# Varying a minibinder against a ribosomal subunit interface protein

A tyrosine, offering both an aromatic face and a hydroxyl group, stands out in this largely helical site on a ribosomal subunit interface protein from Cellvibrionaceae. All structures and effects on binding here are a model's predictions, not measurements.

Target sequence, possibly a single domain: MQINLSGHHVEVTEALRQCVHAKLSKVFSHNPSLSSISVVLNVEPKQQSVEMITQFMGTQVAIRAVAQDLYEAIPSAAKKLEAALKHRKGQVKSHGNTRVSDNITDGLSVAANVSDEEVNNVA

Starting binder, 87 residues: SVLEELIRVLREAIRSGDFRPFRRLFRRRLRRAGNPRRFLKRFLRLFYRFVERNPNNEELRRILKELQELEDEIDEEEEAEEEAASQ

A model of the two together, with the target as the first chain:
């Protein structure tokens, strides 16, 4: 498990590291094929955000969460990341059937920078 | 409110160095919470702030680790129940 954590306009405190590690440890546990996740914490005057980028099943998955503070944004980002990975896993399995979960993809796949054509895995 | 009472007892624990009243109160409130997962997550968000403001307090860091482990246990229990119910 490898977490590349950096901060833009924020000092990465031990509390922030502990929060990120606690939330991403579950993501790695549920998705053992992951090797690393890159995390960027950003603080601006009116909002705080977290970006997470990883490689999953041959594609890049990227998500972003925004909140009033990082201790809210980090759990939200981890939840979005796990949902995006779960959706990608279900999409690969169901390539022979294209109607599954169309409503789930609208909000979660917006941040994904993905080439589905590189993954040809029919169940 | 329950969160206000917990915050007040936590501040006293930090001031005095005795966390036993806080630990006892927290366990009781968690057991009696209508939604223990939601209660824990709300409290944790506030608790991280106390850890940040008191970086030299080792007991706060130990409590943080315990709360994170408890959160994981509760989340795993709910996931297992949802899996069983869907079968």
């Amino acid at each position: 498990m490898q977490i590349n954590l950096s901060g833009h306009h924020v000092e990465v405190t031990e509390a922030l590291r502990q929060c990120v590690h606690a939330k991403l440890s579950k993501v790695f546990s549920h998705n053992p094929s992951l090797s690393s996740i890159s995390v960027v914490l950003n603080v601006e005057p009116k909002q705080q955000s977290v970006e997470m980028i990883t490689q999953f099943m041959g594609t890049q998955v990227a998500i972003r969460a925004v909140a009033q503070d990082l201790y809210e944004a980090i759990p939200s980002a981890a939840k979005k990341l796990e949902a995006a990975l779960k959706h990608r896993k279900g999409q690969v399995k169901s390539h022979g059937n294209t109607r599954v979960s169309d409503n789930i993809t609208d909000g979660l796949s917006v941040a994904a920078n993905v080439s589905d054509e590189e993954v040809n895995n029919v169940a | 409110s329950v969160l206000e009472e917990l915050i007040r007892v936590l501040r006293e624990a930090i001031r005095s160095g005795d966390f036993r009243p806080f630990r006892r109160l927290f366990r009781r409130r968690l057991r009696r919470a209508g939604n223990p997962r939601r209660f824990l997550k709300r409290f944790l968000r506030l608790f991280y702030r106390f850890v940040e403001r008191n970086p030299n307090n080792e007991e706060l860091r130990r409590i943080l680790k315990e709360l994170q482990e408890l959160e994981d246990e509760i989340d795993e229990e709910e996931e297992a129940e949802e899996e069983a119910a869907s079968q």

The binder's helix 3 meets that tyrosine, target Y71, and its acidic neighbors D69 and E72. Helix 4 runs along target Q18, A22, K23 and K26. Each variant is built on and compared with the template, the best design so far.

## Y48I + E52I + D75Q

When you put Y48I + E52I + D75Q into the binder, predicted affinity falls sharply. In the template, Y48 packs against target C19 and Y71, E52 hydrogen-bonds to that tyrosine, and D75 pairs with target K26. The replacements remove a ring and both charges, and no reliable binding arrangement emerges.

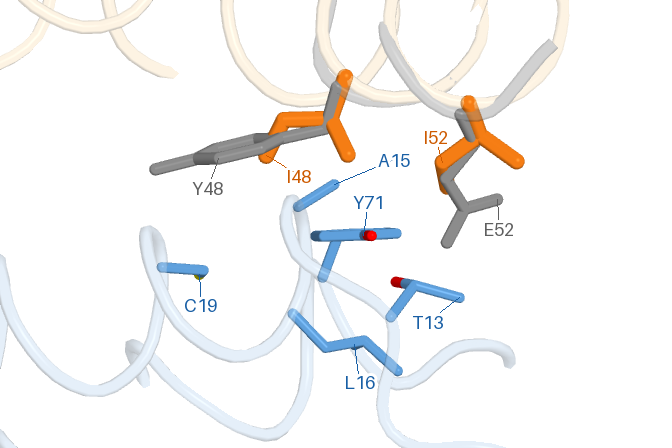
E52I + Y48I overlaid on the template's pose near target C19 and Y71, with old side chains gray, new ones orange and target residues blue. Throughout, dashed lines are the polar contacts of just the one model drawn; the text counts only contacts that most of the models share.

## R45A + E52V + L64A

The R45A + E52V + L64A variant's predicted affinity sinks far below the template's, leaving its placement uncertain. Alanine cannot reproduce R45's salt bridges to target D69 and E72, and offers less than L64 for packing against target Q18. Valine cannot make E52's hydrogen bond.

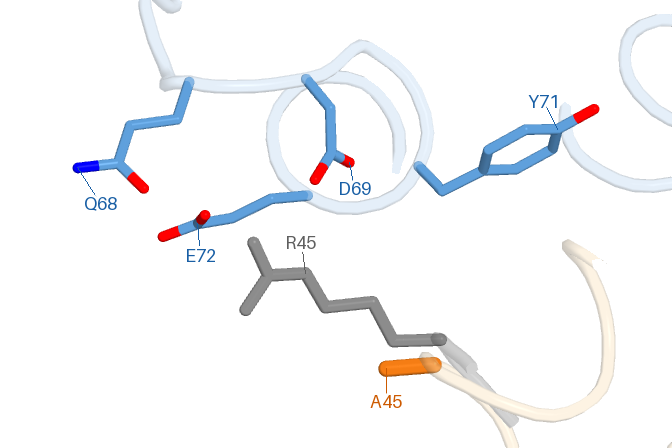
R45A overlaid on the template's pose beside target D69, Y71 and E72.

## E52V + Q68N + E79Y

The modelled outcome of E52V + Q68N + E79Y is a large loss of binding, with no dependable pose. Binder E79 only grazes the target. Likelier causes are the missing hydroxyl partner at 52 and an asparagine perhaps too short for Q68's hydrogen bond to the backbone of target Q18.

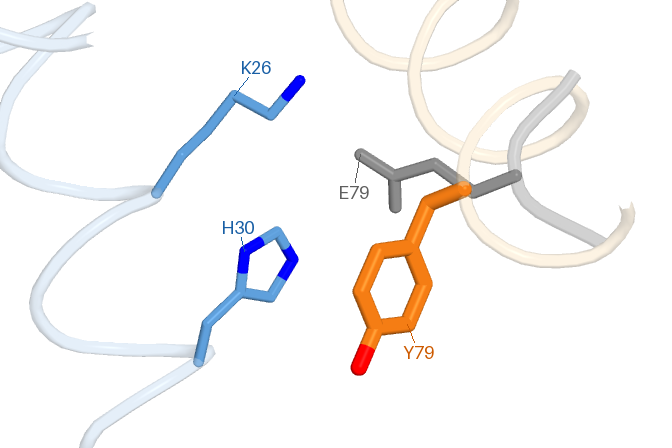
E79Y overlaid on the template's pose near target K26 and H30.

## Q68M + E79A

Q68M + E79A weakens predicted affinity, and the docking becomes unclear. Methionine gives up the hydrogen bonding of binder Q68, while alanine removes a peripheral acid near target K26. Neither effect is isolated, and the starting design remains the template.

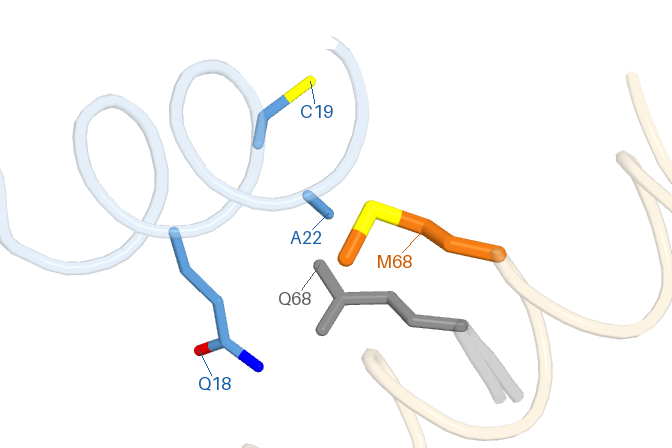
Q68M beside target Q18, C19 and A22.

## Q68H + D72E

The modelled grip of the Q68H + D72E variant tightens, and it becomes the template. H68 rests on target Q18 and A22 without glutamine's hydrogen bond, so ring packing may suffice here. Binder E72 loses the aspartate's contact with target K26, while binder R61 now touches target E14.

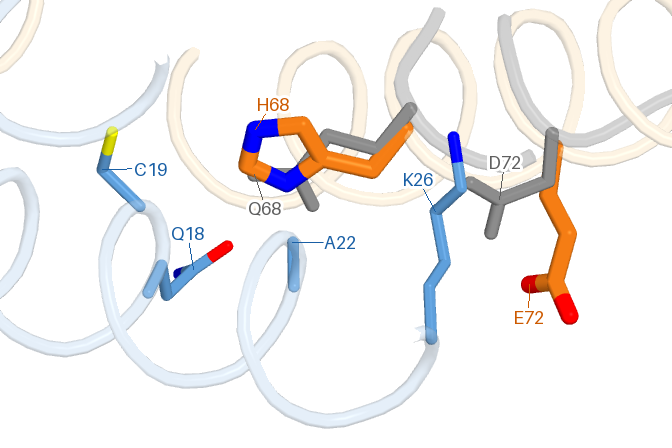
Q68H + D72E with target Q18, A22 and K26.

## E52D + D75E

The predicted effect of E52D + D75E on binding is favorable, and both are carried forward. The shorter D52 keeps the hydrogen bond to target Y71 and adds one to target T13. The longer E75 forms a salt bridge with target K26, which D75 has come to merely brush. Both acids seem better matched in length to their partners.

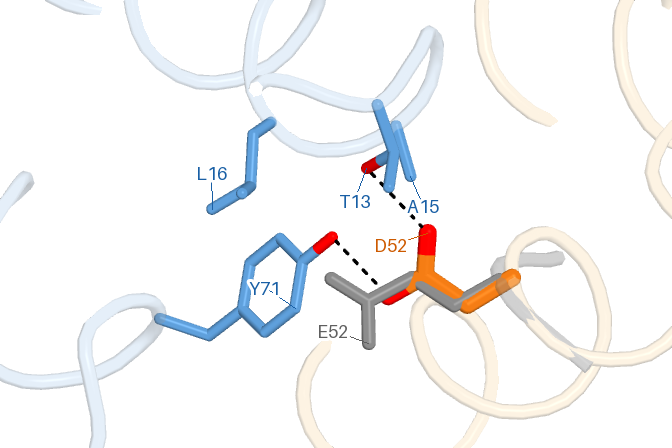
E52D with target T13 and Y71.

## D52E + R61K + H68L

With D52E + R61K + H68L in the binder, predicted affinity holds and the template stays. Glutamate lets go of target T13, and binder E75 loses its salt bridge. However, K61 still meets target E14 and adds a backbone hydrogen bond to target Q18, while L68 packs where histidine does. Losses and gains may cancel.

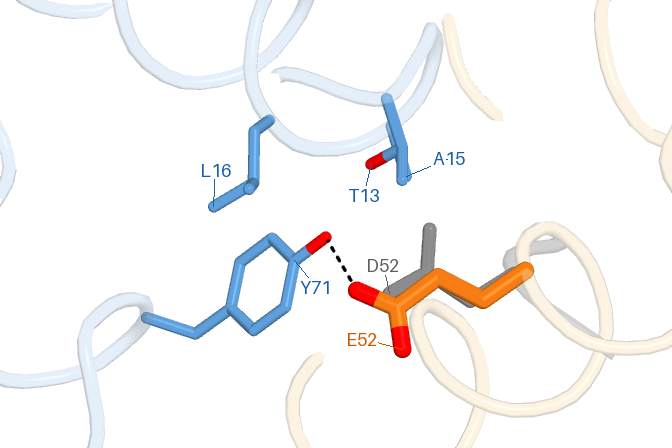
D52E with target T13 and Y71.

## R49K + E79L

The R49K + E79L variant's affinity is predicted to stay level, so it is set aside. Lysine preserves R49's salt bridge to target D69, suggesting that either positive side chain serves. Leucine drops the bridge that E79 now makes to target K26, though binder E75 gains packing there.

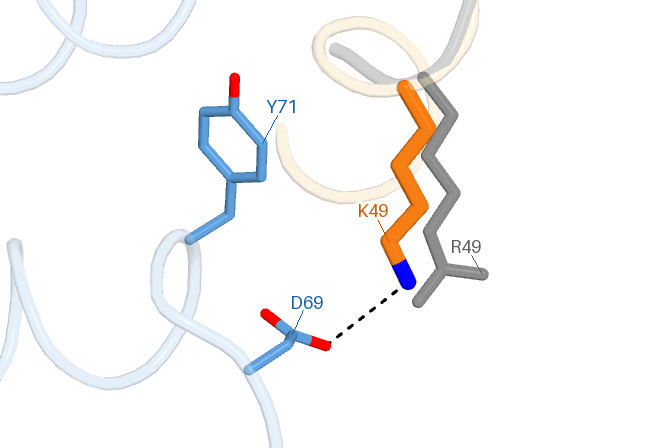
R49K near target D69 and Y71.

## R45K + R49Q + R61N

The computed outcome of R45K + R49Q + R61N is a loss of binding. K45 keeps the salt bridge to target E72 but lacks arginine's packing on target Y71, and neutral Q49 releases target D69. N61 still touches target E14, so the thinner contact along helix 3 is the likelier cost.

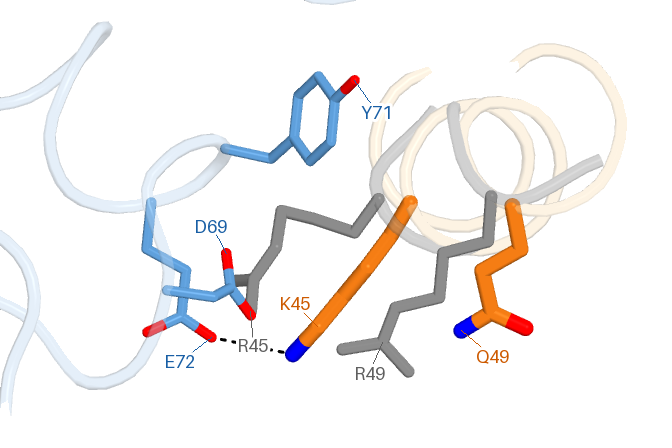
R45K + R49Q near target D69, Y71 and E72.

## R45V + R61H + E79K

R45V + R61H + E79K greatly weakens predicted affinity. V45 still packs against target Y71 and E72 but has no charge to offer. H61 only skims target E14, and binder L64 leaves target A15. K79 trades the bridge to target K26 for a hydrogen bond to target H30. Poorer charge matching may contribute.

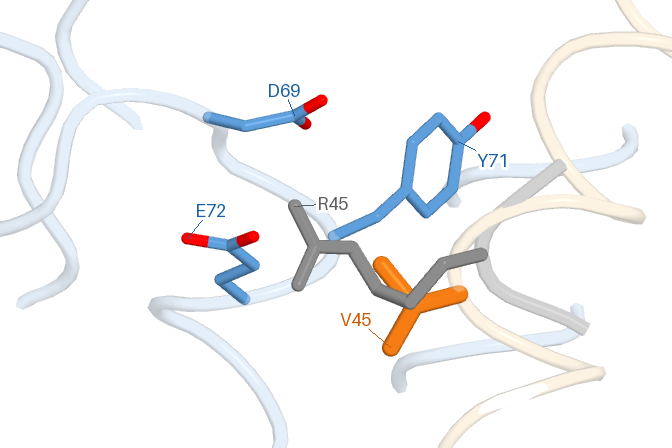
R45V near target D69, Y71 and E72.

## H68F + E71L + E75Q

The modelled grip of the H68F + E71L + E75Q variant loosens drastically, with no trustworthy pose. Binder E71 and E75 lose the charges that pair them with target K23 and K26. Phenylalanine also sets a larger ring against target Q18 and A22, so the cause stays open.

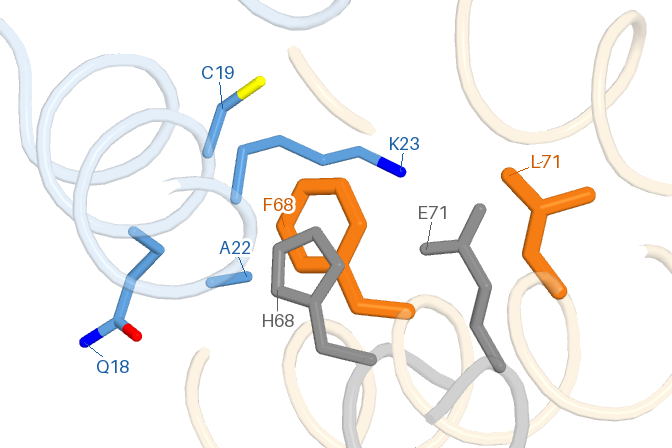
H68F + E71L beside target Q18, A22 and K23.

## E72F + E76D + S86N

The expected effect of E72F + E76D + S86N on binding is favorable, giving a new template. Binder positions 72 and 76, previously idle, both engage. F72 packs against target S25 and K26, with a backbone hydrogen bond to the latter, and D76 takes over E75's salt bridge to that lysine. Binder E79 hydrogen-bonds to target H30, while N86 makes no lasting contact. A ring and an acid plausibly suit lysine's hydrocarbon stem and charged tip.

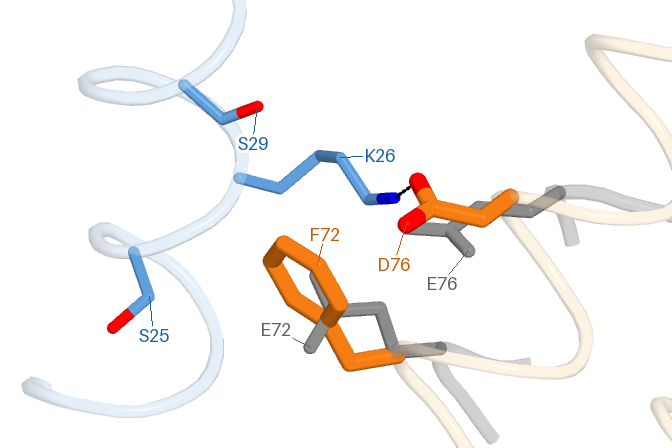
E72F + E76D with target S25, K26 and S29.

## A13G + R61K + H68L

When you introduce A13G + R61K + H68L, predicted affinity holds, and the template is unchanged. Binder position 13 is off the interface, and K61 reproduces arginine's contacts. L68 again covers target Q18 and A22, suggesting that packing there need not come from a ring.

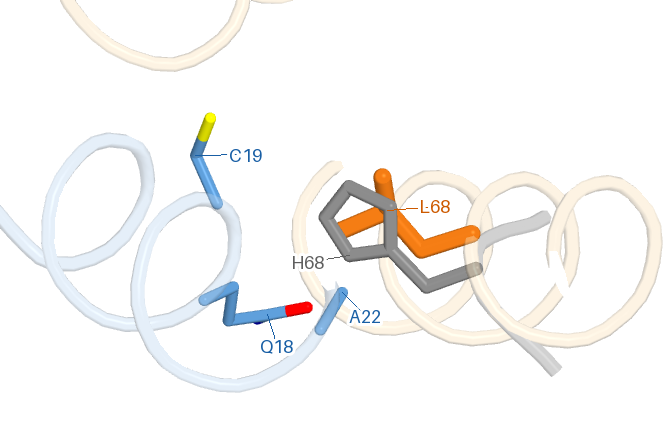
H68L beside target Q18, C19 and A22.

## R45I + D52M + F72D

The R45I + D52M + F72D variant's computed affinity drops far below the template's, and its position is unresolved. The replacements remove the charge facing target E72, the carboxylate bonded to target T13 and Y71, and the ring on target S25 and K26. Their separate costs are unknown.

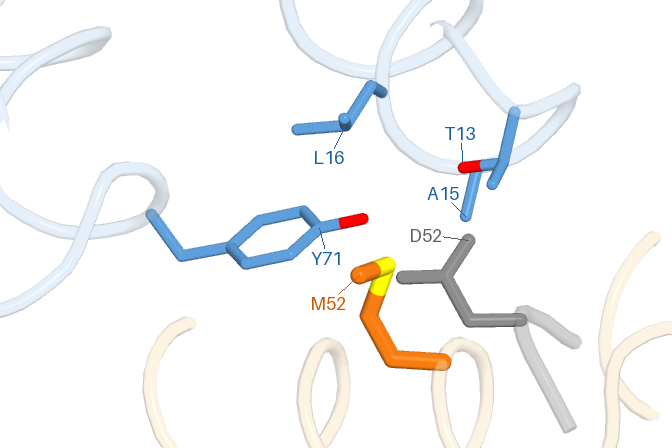
D52M near target T13 and Y71.

## E4R + I7V + R61V

The predicted outcome of E4R + I7V + R61V is a gain in binding, and all three join the template. Binder positions 4 and 7, in helix 1, have no steady contact with the target. V61 keeps arginine's packing on target E14 but loses the backbone hydrogen bond to target Q18, where binder K65 also switches from hydrogen bonding to packing. These contacts do not explain the gain.

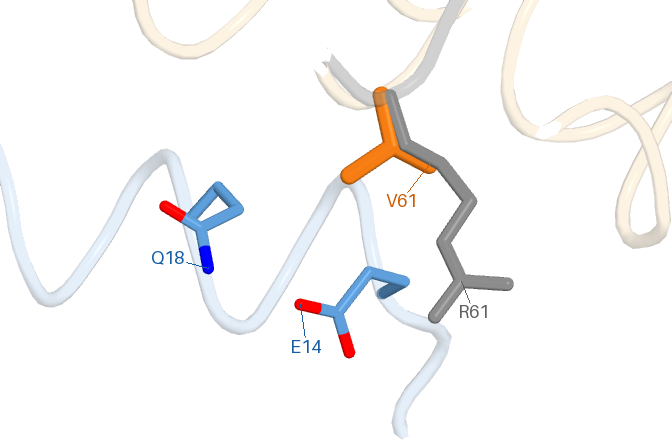
R61V with target E14 and Q18.

## L64Y + F72L + E75A

L64Y + F72L + E75A severely weakens modelled affinity, and no convincing complex forms. Tyrosine may crowd the spot where L64 lies against target A15 and Q18. The smaller side chains at 72 and 75 may also cover less of target K26.

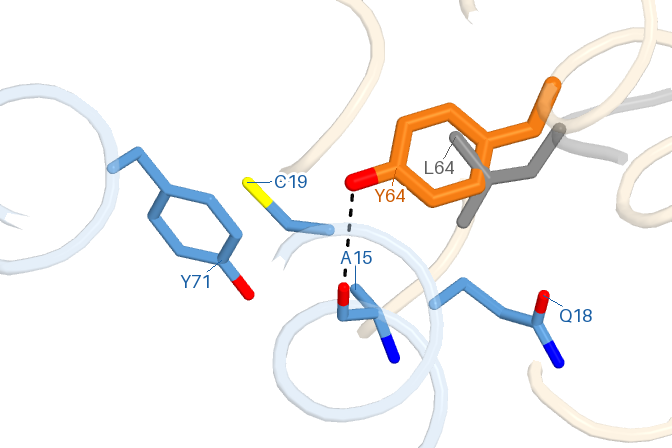
L64Y near target A15, Q18 and C19.

## V61D + E75I

The predicted grip of the V61D + E75I variant neither tightens nor loosens, so the template stays. D61 brings a like charge near target E14 but regains the backbone hydrogen bond to target Q18. I75 packs on target K26 as glutamate does, though binder E79 loses its bridge there. Neither replaced position seems to demand a particular charge.

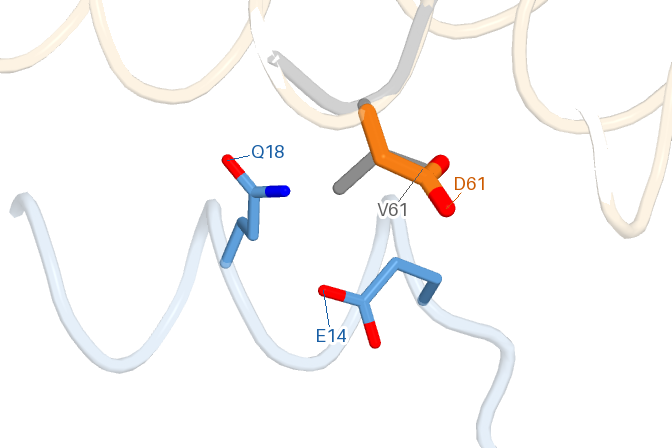
V61D with target E14 and Q18.

## L64F + D76F

The computed effect of L64F + D76F on binding is strongly detrimental, leaving the pose in doubt. A ring again replaces the leucine beside target A15 and Q18, and F76 cannot make aspartate's salt bridge to target K26. Crowding, lost charge or both could be responsible.

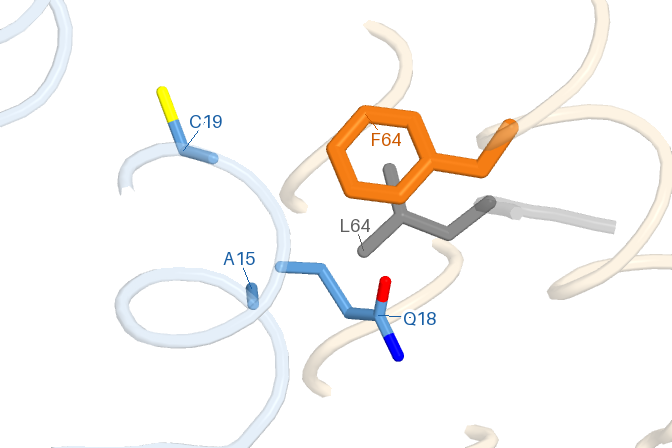
L64F near target A15, Q18 and C19.

## R49L + D52N + D76E

With R49L + D52N + D76E in the binder, predicted affinity falls steeply. L49 abandons target D69, whereas N52 preserves aspartate's hydrogen bonds. E76 turns to target H30, leaving the K26 bridge to binder E75, and binder F72 slips off target S25. As with R49Q, the lost positive charge is a suspect, though not isolated.

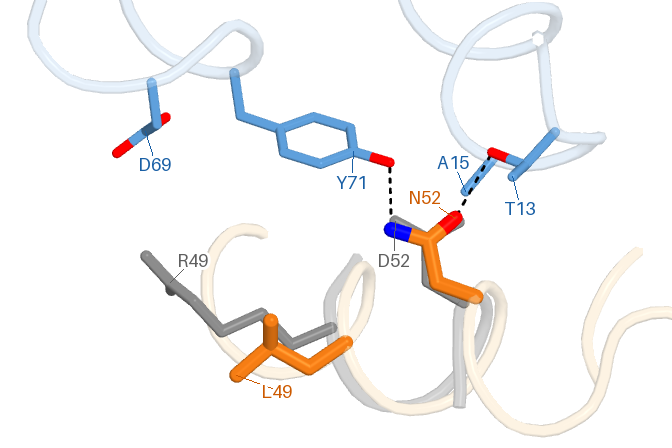
D52N + R49L near target T13, D69 and Y71.

## What this target wants from a binder

The best design is the template completed by E4R + I7V + R61V. It has a confidently modelled interface and is predicted to bind far better than the start.

Final binder: SVLRELVRVLREAIRSGDFRPFRRLFRRRLRRAGNPRRFLKRFLRLFYRFVDRNPNNEELVRILKELHELEFEIEDEEEAEEEAANQ

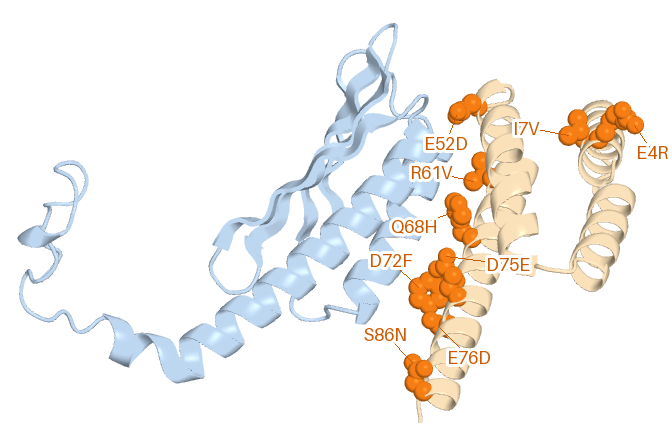
The final complex, with the target pale blue, the binder pale orange and side chains that differ from the start as orange spheres.

Because replacements come in groups, lessons about single positions are inferences. On helix 3, the predictions favor arginine at 45 against target E72, tyrosine at 48 against target C19 and Y71, and arginine or lysine at 49 for target D69. Position 52 does best with aspartate, which reaches both target T13 and Y71.

On helix 4, they favor leucine at 64 and histidine or leucine at 68, covering target A15, Q18 and A22, with glutamate at 71 for target K23. Around target K26, they favor phenylalanine at 72 and aspartate at 76. Positions 61, 75 and 79 appear more tolerant.

The predictions argue against neutral side chains at 45 and 49, hydrophobic ones at 52, aromatic rings at 64, and removing the acids at 71 and 76.